# Antibody Fv design against a Bacteroidia DUF493 domain-containing protein

Target sequence: MEQEKYNKLRYQLMESFSWPSLYMFKFIIPNSDEKVNAIKALFPSETQFSYKTSKDLKFIGITVKKTMESADAVIDIYIKAQSIEGVMML

Starting Fv, numbered sequentially along each chain: VH: EVQLVESGGGLVQPGGSLRLSCAASGFTIFQQYMHWVRQAPGKGLEWVAYILQFYFSTSYADSVKGRFTISADTSKNTAYLQMNSLRAEDTAVYYCARLDSSLILLLFDDIDYWGQGTLVTVSS VL: DIQMTQSPSSLSASVGDRVTITCRASQSISDDLAWYQQKPGKAPKLLIYSADDLESGVPSRFSGSRSGTDFTLTISSLQPEDFATYYCQQTYDTDSPTFGQGTKVEIK

Predicted structure:
Amino acid sequence: MEQEKYNKLRYQLMESFSWPSLYMFKFIIPNSDEKVNAIKALFPSETQFSYKTSKDLKFIGITVKKTMESADAVIDIYIKAQSIEGVMML
Amino acid sequence: EVQLVESGGGLVQPGGSLRLSCAASGFTIFQQYMHWVRQAPGKGLEWVAYILQFYFSTSYADSVKGRFTISADTSKNTAYLQMNSLRAEDTAVYYCARLDSSLILLLFDDIDYWGQGTLVTVSS
Amino acid sequence: DIQMTQSPSSLSASVGDRVTITCRASQSISDDLAWYQQKPGKAPKLLIYSADDLESGVPSRFSGSRSGTDFTLTISSLQPEDFATYYCQQTYDTDSPTFGQGTKVEIK
């Protein structure tokens, strides 16, 4: 079931973009330094991140714009990110 | 620049069908809540439906469930509203809009965007 | 569905007046309420989200507040460009984000 969802997503990424393409990752995570660092670890150390925290301080939104080589490269990031407890990916 | 352009409105008889299109530019609809909101002449705003393609998620107002279908073609960056079994009370200007939840607006500096609307008239 | 009741349905005011519009939710919706401005022949424009957060580019004379299920839009000093119809929308139920009936603000 989860594998089929990623298969559908990969197909839609291949249809929506001409690769390589600038891709915007959006993550919503619980407000935790551990989880912020887990997201950051998915990307090269020089990567620029944008952060905003919800007014109740419970959640952090993380934005990463990165040129991605393929739909599979994007999917690889999402697969790794899903192991982070409480993550929402957009 | 971000732009939403609705099309497909027109005059249709009760019981008829129309398909509205919402062509988006300046952003990819794939990751966005895309909505249809309608406004009957001289009346207020009424939410109709949304699609969030990333999660394959849709929802409909009770007044249109079973008659309207929202969809998206991500390769054309276009959302659609298929309207079947149309009734006189469906007469309205139909807006396509990118409307985010309060959490998304708080967390990502996203801005709501609205098209200029397309008129649907359901009349004998 | 969550019903949103706006009051008043219309009002007349002069430039410089303080204007207050109220929206009441039929149940608790936390802070998940937005305010929109609509001018004739135009699409709505978001003013305030999360009850009291001002959207980028919106003048600071606009403010929002919440007391329980009662939400208020205030224009501290009405300007000529503020004559419009205002709508609230609850965003608590993301599967049915309903609007209020609207409040028309007219020049006196």
């Amino acid at each position: 079931m989860e594998q089929e969802k990623y298969n559908k997503l990969r197909y839609q990424l291949m249809e929506s973009f001409s690769w390589p393409s600038l891709y915007m990752f959006k993550f919503i995570i619980p407000n935790s330094d551990e989880k912020v660092n887990a997201i950051k670890a998915l990307f090269p150390s020089e990567t620029q991140f944008s952060y905003k925290t919800s007014k109740d301080l419970k959640f952090i939104g993380i934005t990463v714009k990165k040129t991605m080589e393929s739909a599979d490269a994007v999917i690889d990031i999402y697969i790794k990110a899903q192991s982070i407890e409480g993550v929402m990916m957009l | 620049e971000v732009q939403l352009v609705e099309s497909g409105g027109g005059l249709v008889q009760p019981g008829g069908s129309l398909r509205l299109s919402c062509a988006a530019s300046g952003f990819t609809i794939f990751q966005q809540y895309m909505h249809w909101v309608r406004q009957a002449p001289g009346k207020g705003l009424e939410w109709v439906a949304y699609i969030l393609q990333f999660y394959f998620s849709t929802s409909y107002a009770d007044s249109v469930k079973g008659r309207f279908t929202i969809s998206a073609d991500t390769s054309k960056n276009t959302a659609y509203l298929q309207m079947n079994s149309l009734r006189a009370e469906d007469t309205a200007v139909y807006y396509c809009a990118r409307l985010d939840s309060s959490l998304i607006l708080l967390l990502f500096d996203d801005i709501d965007y609205w098209g200029q609307g397309t008129l649907v008239t359901v009349s004998s | 569905d969550i019903q949103m009741t706006q009051s008043p349905s219309s009002l007349s005011a002069s430039v410089g007046d303080r204007v207050t519009i109220t929206c009441r939710a039929s149940q608790s919706i936390s802070d998940d309420l937005a305010w929109y401005q609509q001018k004739p022949g135009k699409a709505p424009k978001l003013l305030i989200y999360s009850a009291d957060d001002l959207e980028s580019g919106v003048p600071s004379r606009f403010s929002g507040s919440r007391s329980g299920t009662d939400f208020t839009l205030t224009i501290s000093s009405l300007q000529p460009e503020d004559f419009a119809t205002y709508y609230c929308q609850q965003t608590y139920d993301t599967d049915s984000p309903t609007f209020g009936q609207g409040t028309k603000v007219e020049i006196k």

All structures and binding effects here come from computation rather than experiment.

## CDR-H1, CDR-H2 and the target's first helix

Step 1. When H:Phe56Tyr and L:Asp53Ser are modeled, the complex is about as stable as before. (H: and L: mark the binder's heavy and light chains; unprefixed residues are the target's.) H:Tyr56 keeps the packing against Lys8 and Gln12 and adds a hydrogen bond to Gln12, while L:Ser53 gives up a salt bridge to Lys55. These may cancel, or both may matter little. The starting design stays.

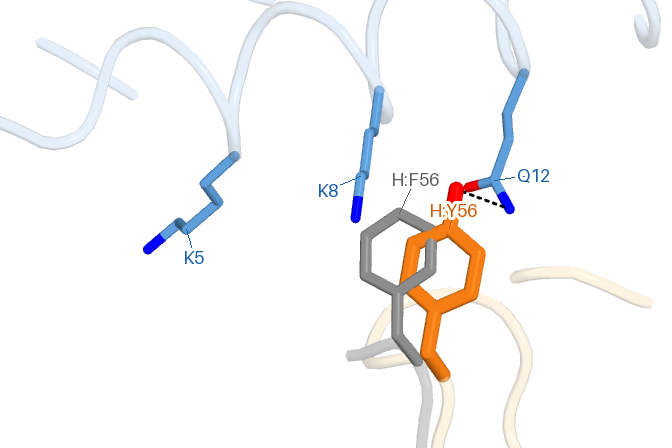
H:Phe56Tyr beside Lys5, Lys8 and Gln12, with the old side chain gray, the new one orange and the target blue. In every panel, a dashed line is a polar contact in that particular model; only those that persist from model to model count as bonds in the text.

Step 2. With H:Phe54Val and H:Asp110Met, the binder may well bind less avidly, a predicted loss. H:Phe54 nestles among Leu9, Tyr78, Met89 and Leu90, whereas the shorter valine only grazes the surface. In CDR-H3, neutral methionine forfeits the salt bridge to Lys26. Either could be responsible, and neither is kept.

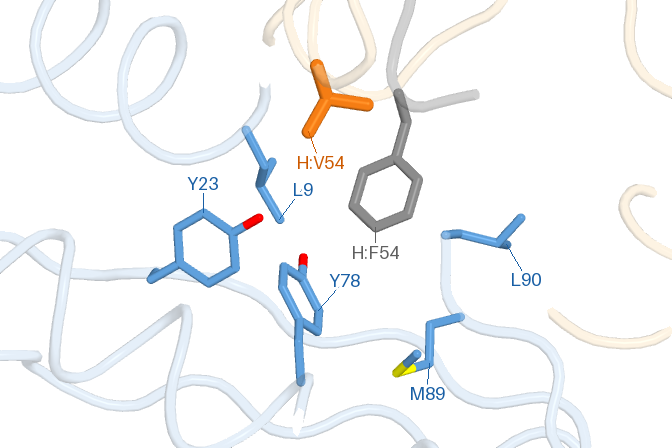
H:Phe54Val with Leu9, Tyr23, Tyr78, Met89 and Leu90.

Step 3. For H:Phe30Leu and H:Leu52Phe, predicted binding improves. H:Leu30 covers the same helical patch as the ring did: Leu9, Gln12 and Leu13. H:Phe52 reaches Leu90, which leucine did not, and H:Gln53 gains a hydrogen bond to Gln12. The added hydrophobic packing plausibly helps, though the edits are not separated. This becomes the best design so far.

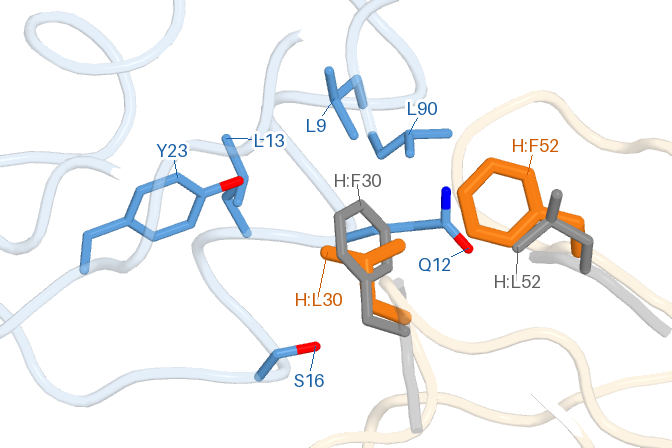
H:Phe30Leu and H:Leu52Phe near Leu9, Gln12, Leu13 and Leu90.

Step 4. When H:Leu30Phe, H:Phe52Ser and H:Tyr55Gly are modeled, the complex is strongly destabilized, with no reliable binding mode. The starting design tolerates H:Phe30, so suspicion falls on removing the rings that meet Leu90 and Met89, along with H:Tyr55's hydrogen bond to the Met89 backbone. The edits are dropped.

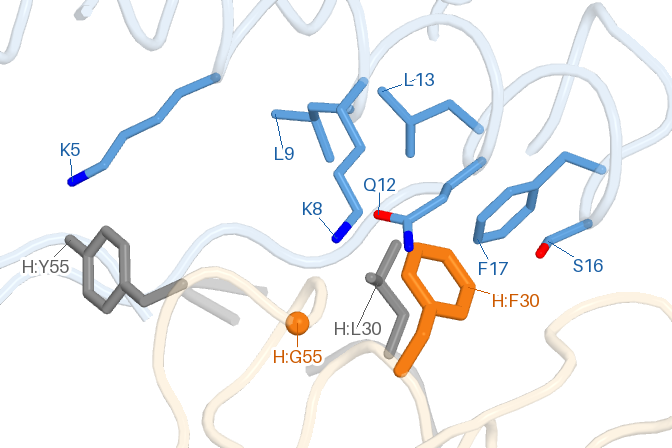
H:Leu30Phe and H:Tyr55Gly near Lys5, Lys8, Leu9, Gln12 and Leu13.

Step 5. With H:Leu30Val, H:Asp110Tyr and L:Asp52Leu, the binder is expected to bind far less avidly, and its placement is uncertain. The lost aspartates had paired with Lys26 and Lys55, and valine has less reach toward the helix than leucine. Any of these could contribute; none is retained.

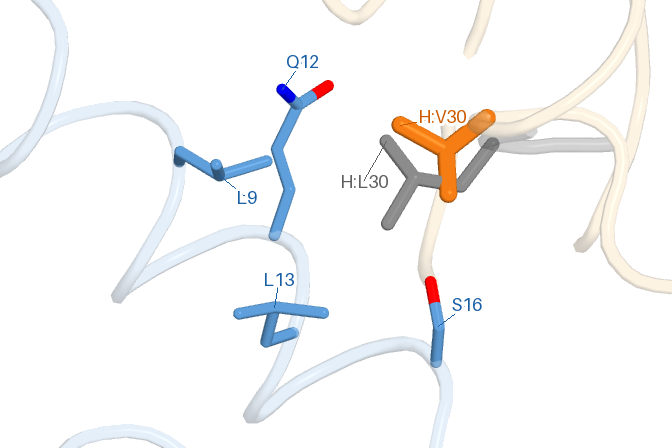
H:Leu30Val, laid onto the earlier design's pose, with Leu9, Gln12, Leu13 and Ser16.

Step 6. For H:Gln31Glu, H:Phe54Ile and H:Tyr55Phe, predicted binding worsens sharply, leaving no trustworthy pose. H:Gln31 hydrogen-bonds to Tyr23 and the backbones of Met24 and Leu90, and glutamate cannot donate such bonds as an amide can. The other edits remove the ring at H:54 and the hydroxyl at H:55. All are discarded.

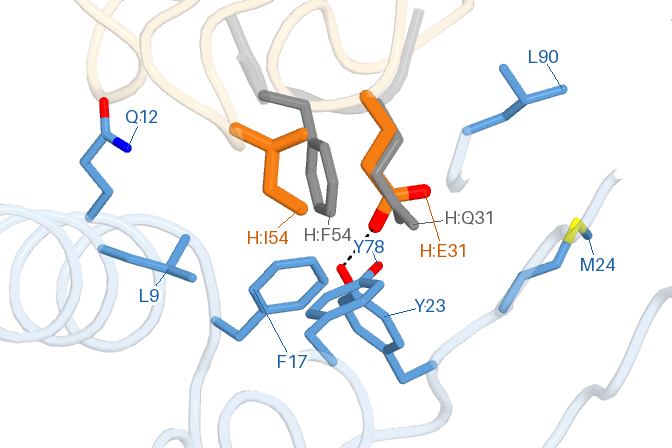
H:Phe54Ile and H:Gln31Glu among Leu9, Tyr23, Met24, Tyr78 and Leu90.

## The target's strands, loops and helical face

Step 7. When H:Phe56Ser and H:Phe108Leu are modeled, stability is essentially unaffected. H:Ser56 trades helix packing for a hydrogen bond to Lys8. H:Leu108 leaves Lys26, Ile28, Gly61 and Leu90 to lie against Ser50 and Lys52. Both positions appear adaptable, perhaps because they find substitute contacts, but the edits are not adopted.

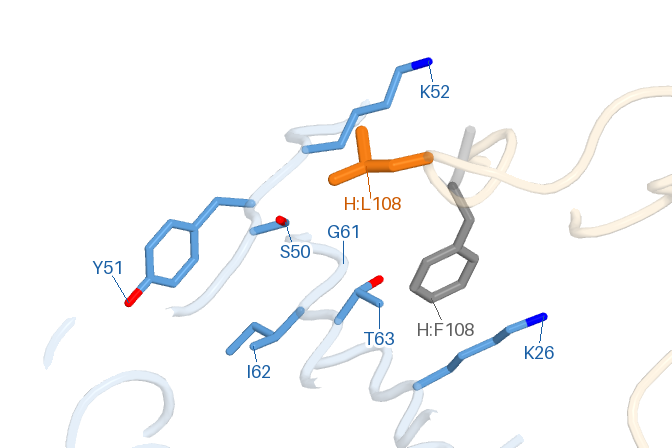
H:Phe108Leu with Lys26, Ser50, Lys52 and Gly61.

Step 8. With H:Thr28Asn and H:Gln32Tyr, the binder is predicted to bind more avidly. H:Asn28 still rests on Phe17 and adds a hydrogen bond to the Ser16 backbone. H:Tyr32, like the glutamine, only brushes Lys26. The new bond is the visible difference, but that does not establish it as the cause. Both edits are carried forward.

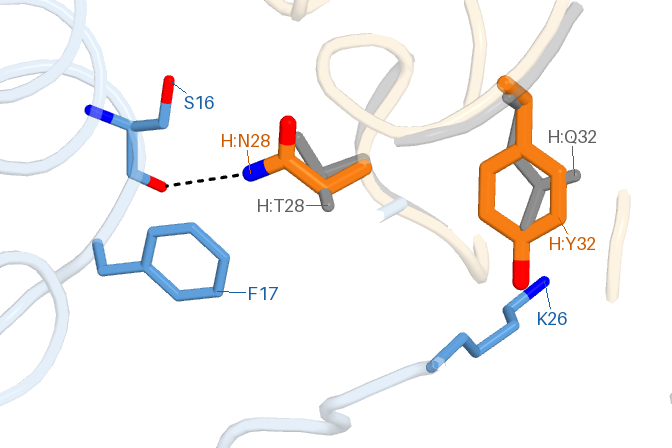
H:Thr28Asn and H:Gln32Tyr with Ser16, Phe17 and Lys26.

Step 9. For H:Leu30Pro and H:Phe54Lys, computed binding worsens greatly, and no dependable pose emerges. Proline may distort CDR-H1 where it meets the helix, and lysine would bring a charge into the hydrophobic site around Leu9 and Leu90. Both are set aside.

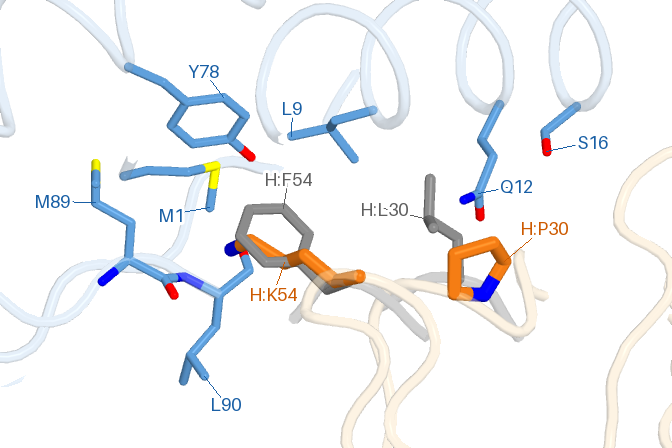
H:Phe54Lys and H:Leu30Pro, laid onto the earlier design's pose, near Leu9, Gln12, Tyr78, Met89 and Leu90.

Step 10. When H:Leu106Ile, H:Ile111Ser and L:Thr91Asp are modeled, the complex is stabilized. H:106 exchanges a backbone hydrogen bond to Lys52 for packing against Lys55. Elsewhere, H:Asn28 gains a bond to the Ser16 side chain and H:Phe54 reaches Met1. Neither H:111 nor L:91 steadily touches the target before or after, so contacts do not reveal their part. All three join the best design so far.

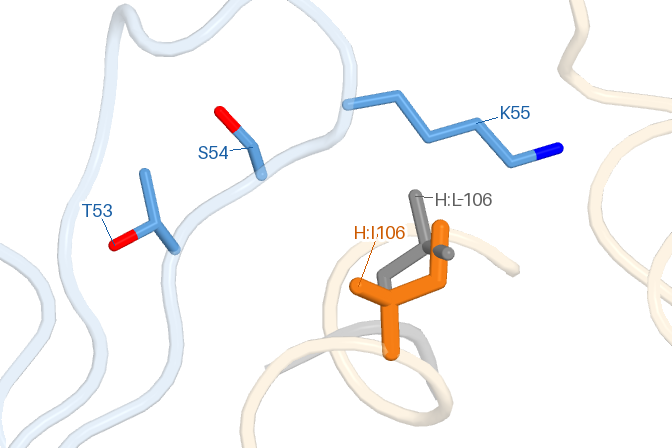
H:Leu106Ile beside Thr53, Ser54 and Lys55.

Step 11. With H:Leu30Ala, H:Phe56Asn and L:Asp53Thr, predicted binding is far less avid and the pose is unresolved. The edits remove the leucine on the helix, the ring against Lys5 and Lys8, and a charge partner of Lys55. Serine was tolerated at both H:56 and L:53, which points tentatively to alanine being too small at H:30. None is kept.

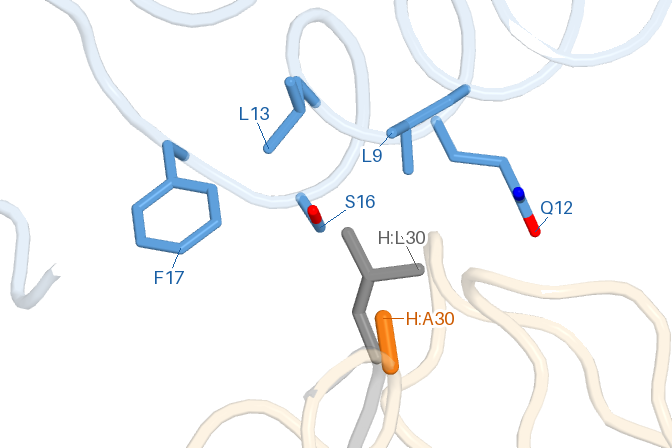
H:Leu30Ala, laid onto the earlier design's pose, with Leu9, Gln12 and Leu13.

## Polar contacts at Lys26, Ser16 and Lys55

Step 12. For H:Tyr32Phe and H:Asp110Glu, predicted binding holds. H:Phe32 remains at the fringe of Lys26, and H:Glu110 preserves the salt bridge to it. This suggests that charge matters more than length at H:110, and that the H:32 hydroxyl is dispensable. The best design so far stands.

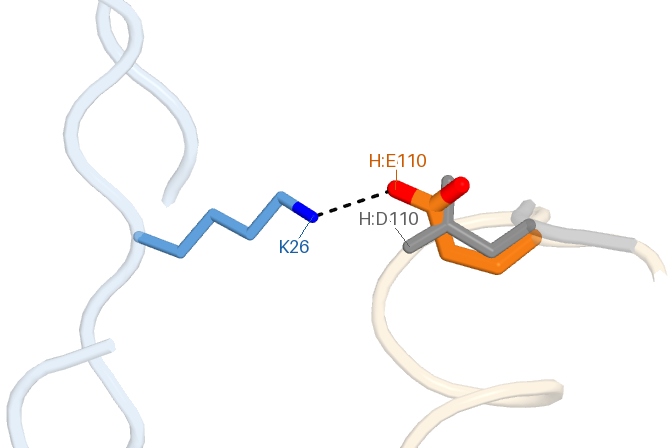
H:Asp110Glu with Lys26.

Step 13. When H:Asn28Thr and L:Ser30Gly are modeled, stability barely changes. Threonine loses the bond to the Ser16 backbone but keeps the side-chain bond and the Phe17 packing. L:30 makes no lasting contact either way. The backbone bond thus looks an unconvincing explanation for step 8 on its own. Neither edit is adopted.

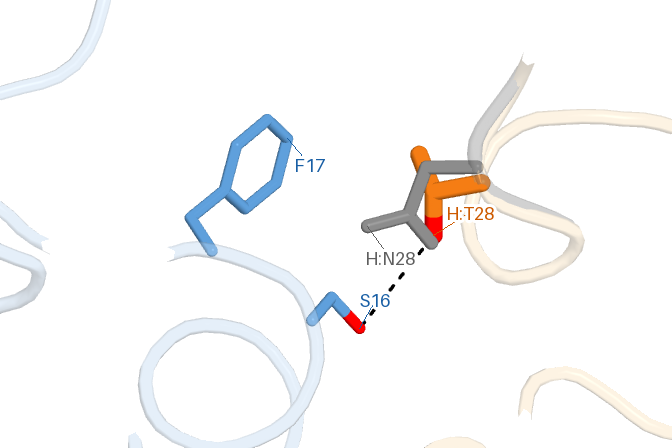
H:Asn28Thr with Ser16 and Phe17.

Step 14. With H:Tyr33Trp, H:Phe52Tyr and L:Ser50Ala, the binder is expected to bind much as before. H:33 goes from skimming Met88 to packing on Leu90, and H:Tyr52 stays on Leu90, but H:Ile104 loses that contact. L:Ala50 retains only the backbone hydrogen bond to Lys55. Gains and losses may balance, and the edits are not kept.

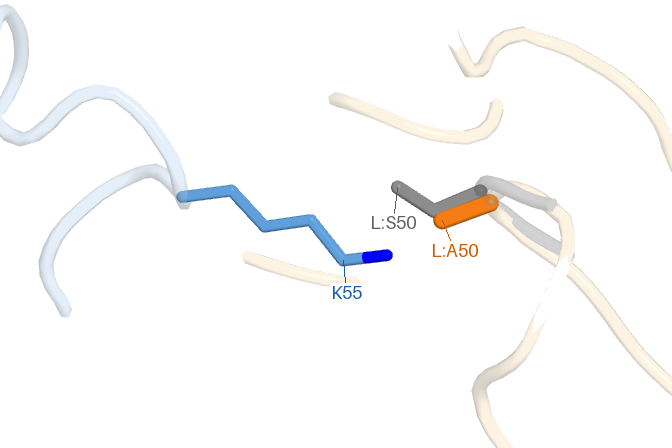
L:Ser50Ala with Lys55.

## Hydrophobic contacts of CDR-H2 and CDR-H3

Step 15. For H:Phe54Met and H:Leu107Ser, predicted binding worsens markedly. Methionine still meets Leu9, Tyr78 and Leu90 but loses Met1 and Met89. H:Leu107 had lain across Ile28, Thr53, Ser54, Ile60 and Gly61, whereas serine offers only a backbone hydrogen bond to Lys52. H:Ile106 moves onto Ile28, apparently without compensating. Both edits are rejected.

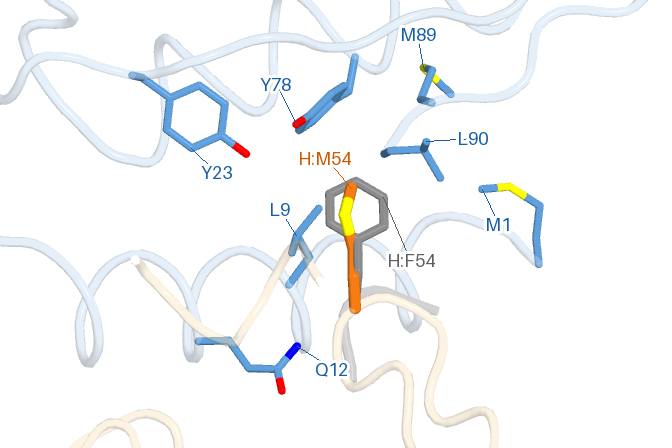
H:Phe54Met among Met1, Leu9, Tyr78, Met89 and Leu90.

Step 16. When H:Phe54Trp and H:Ile104Ser are modeled, the complex is greatly destabilized. Tryptophan gains a hydrogen bond to the Met89 backbone but stops packing on Met1 and Met89, and H:Ser104 hardly reaches Leu90. H:Leu30 also loses Leu9, while H:Asn28 and H:Gln53 lose hydrogen bonds. The larger ring may displace neighboring loops, though the serine could share the blame. Neither is kept.

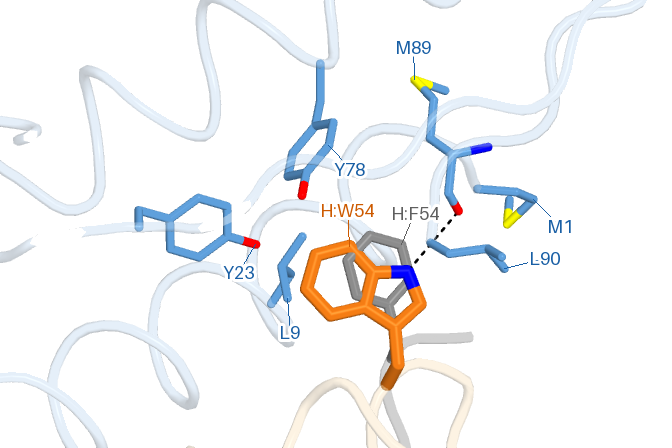
H:Phe54Trp among Met1, Leu9, Tyr78, Met89 and Leu90.

## The whole interface

The best design overall comes from step 10 and includes the edits of steps 3 and 8. It is predicted to bind far better than the start, with a confidently modeled interface.

Its sequence: VH: EVQLVESGGGLVQPGGSLRLSCAASGFNILQYYMHWVRQAPGKGLEWVAYIFQFYFSTSYADSVKGRFTISADTSKNTAYLQMNSLRAEDTAVYYCARLDSSLILILFDDSDYWGQGTLVTVSS VL: DIQMTQSPSSLSASVGDRVTITCRASQSISDDLAWYQQKPGKAPKLLIYSADDLESGVPSRFSGSRSGTDFTLTISSLQPEDFATYYCQQDYDTDSPTFGQGTKVEIK

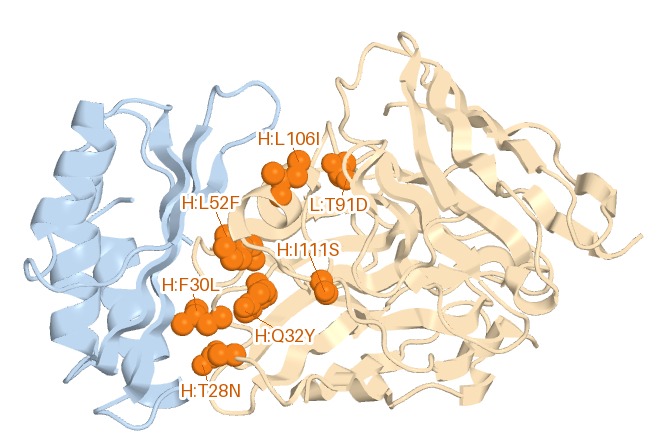
The final complex, with the target pale blue, the binder pale orange and side chains that differ from the start as orange spheres.

The predictions favor hydrophobic coverage of the first helix, the C-terminal Met89 and Leu90, and the strands around Ile28. That means phenylalanine at H:54, leucine or phenylalanine at H:30, an aromatic ring at H:52, and aliphatic side chains at H:104, H:106 and H:107.

Around this core, they favor H:Gln31 and H:Tyr55 for hydrogen bonds to the target backbone, and asparagine or threonine at H:28. Acidic residues at H:110, H:109 and L:52 complement Lys26, Lys52 and Lys55, respectively, although H:109 was never varied. H:56, H:108, L:50 and L:53 appear more forgiving.

The changes to avoid are replacing H:Phe54, putting anything smaller than leucine at H:30, removing the charge at H:110, and cutting hydrophobic contact residues down to serine or glycine at H:52, H:55, H:104 or H:107. Each was modeled only alongside other edits, so these are patterns rather than isolated effects.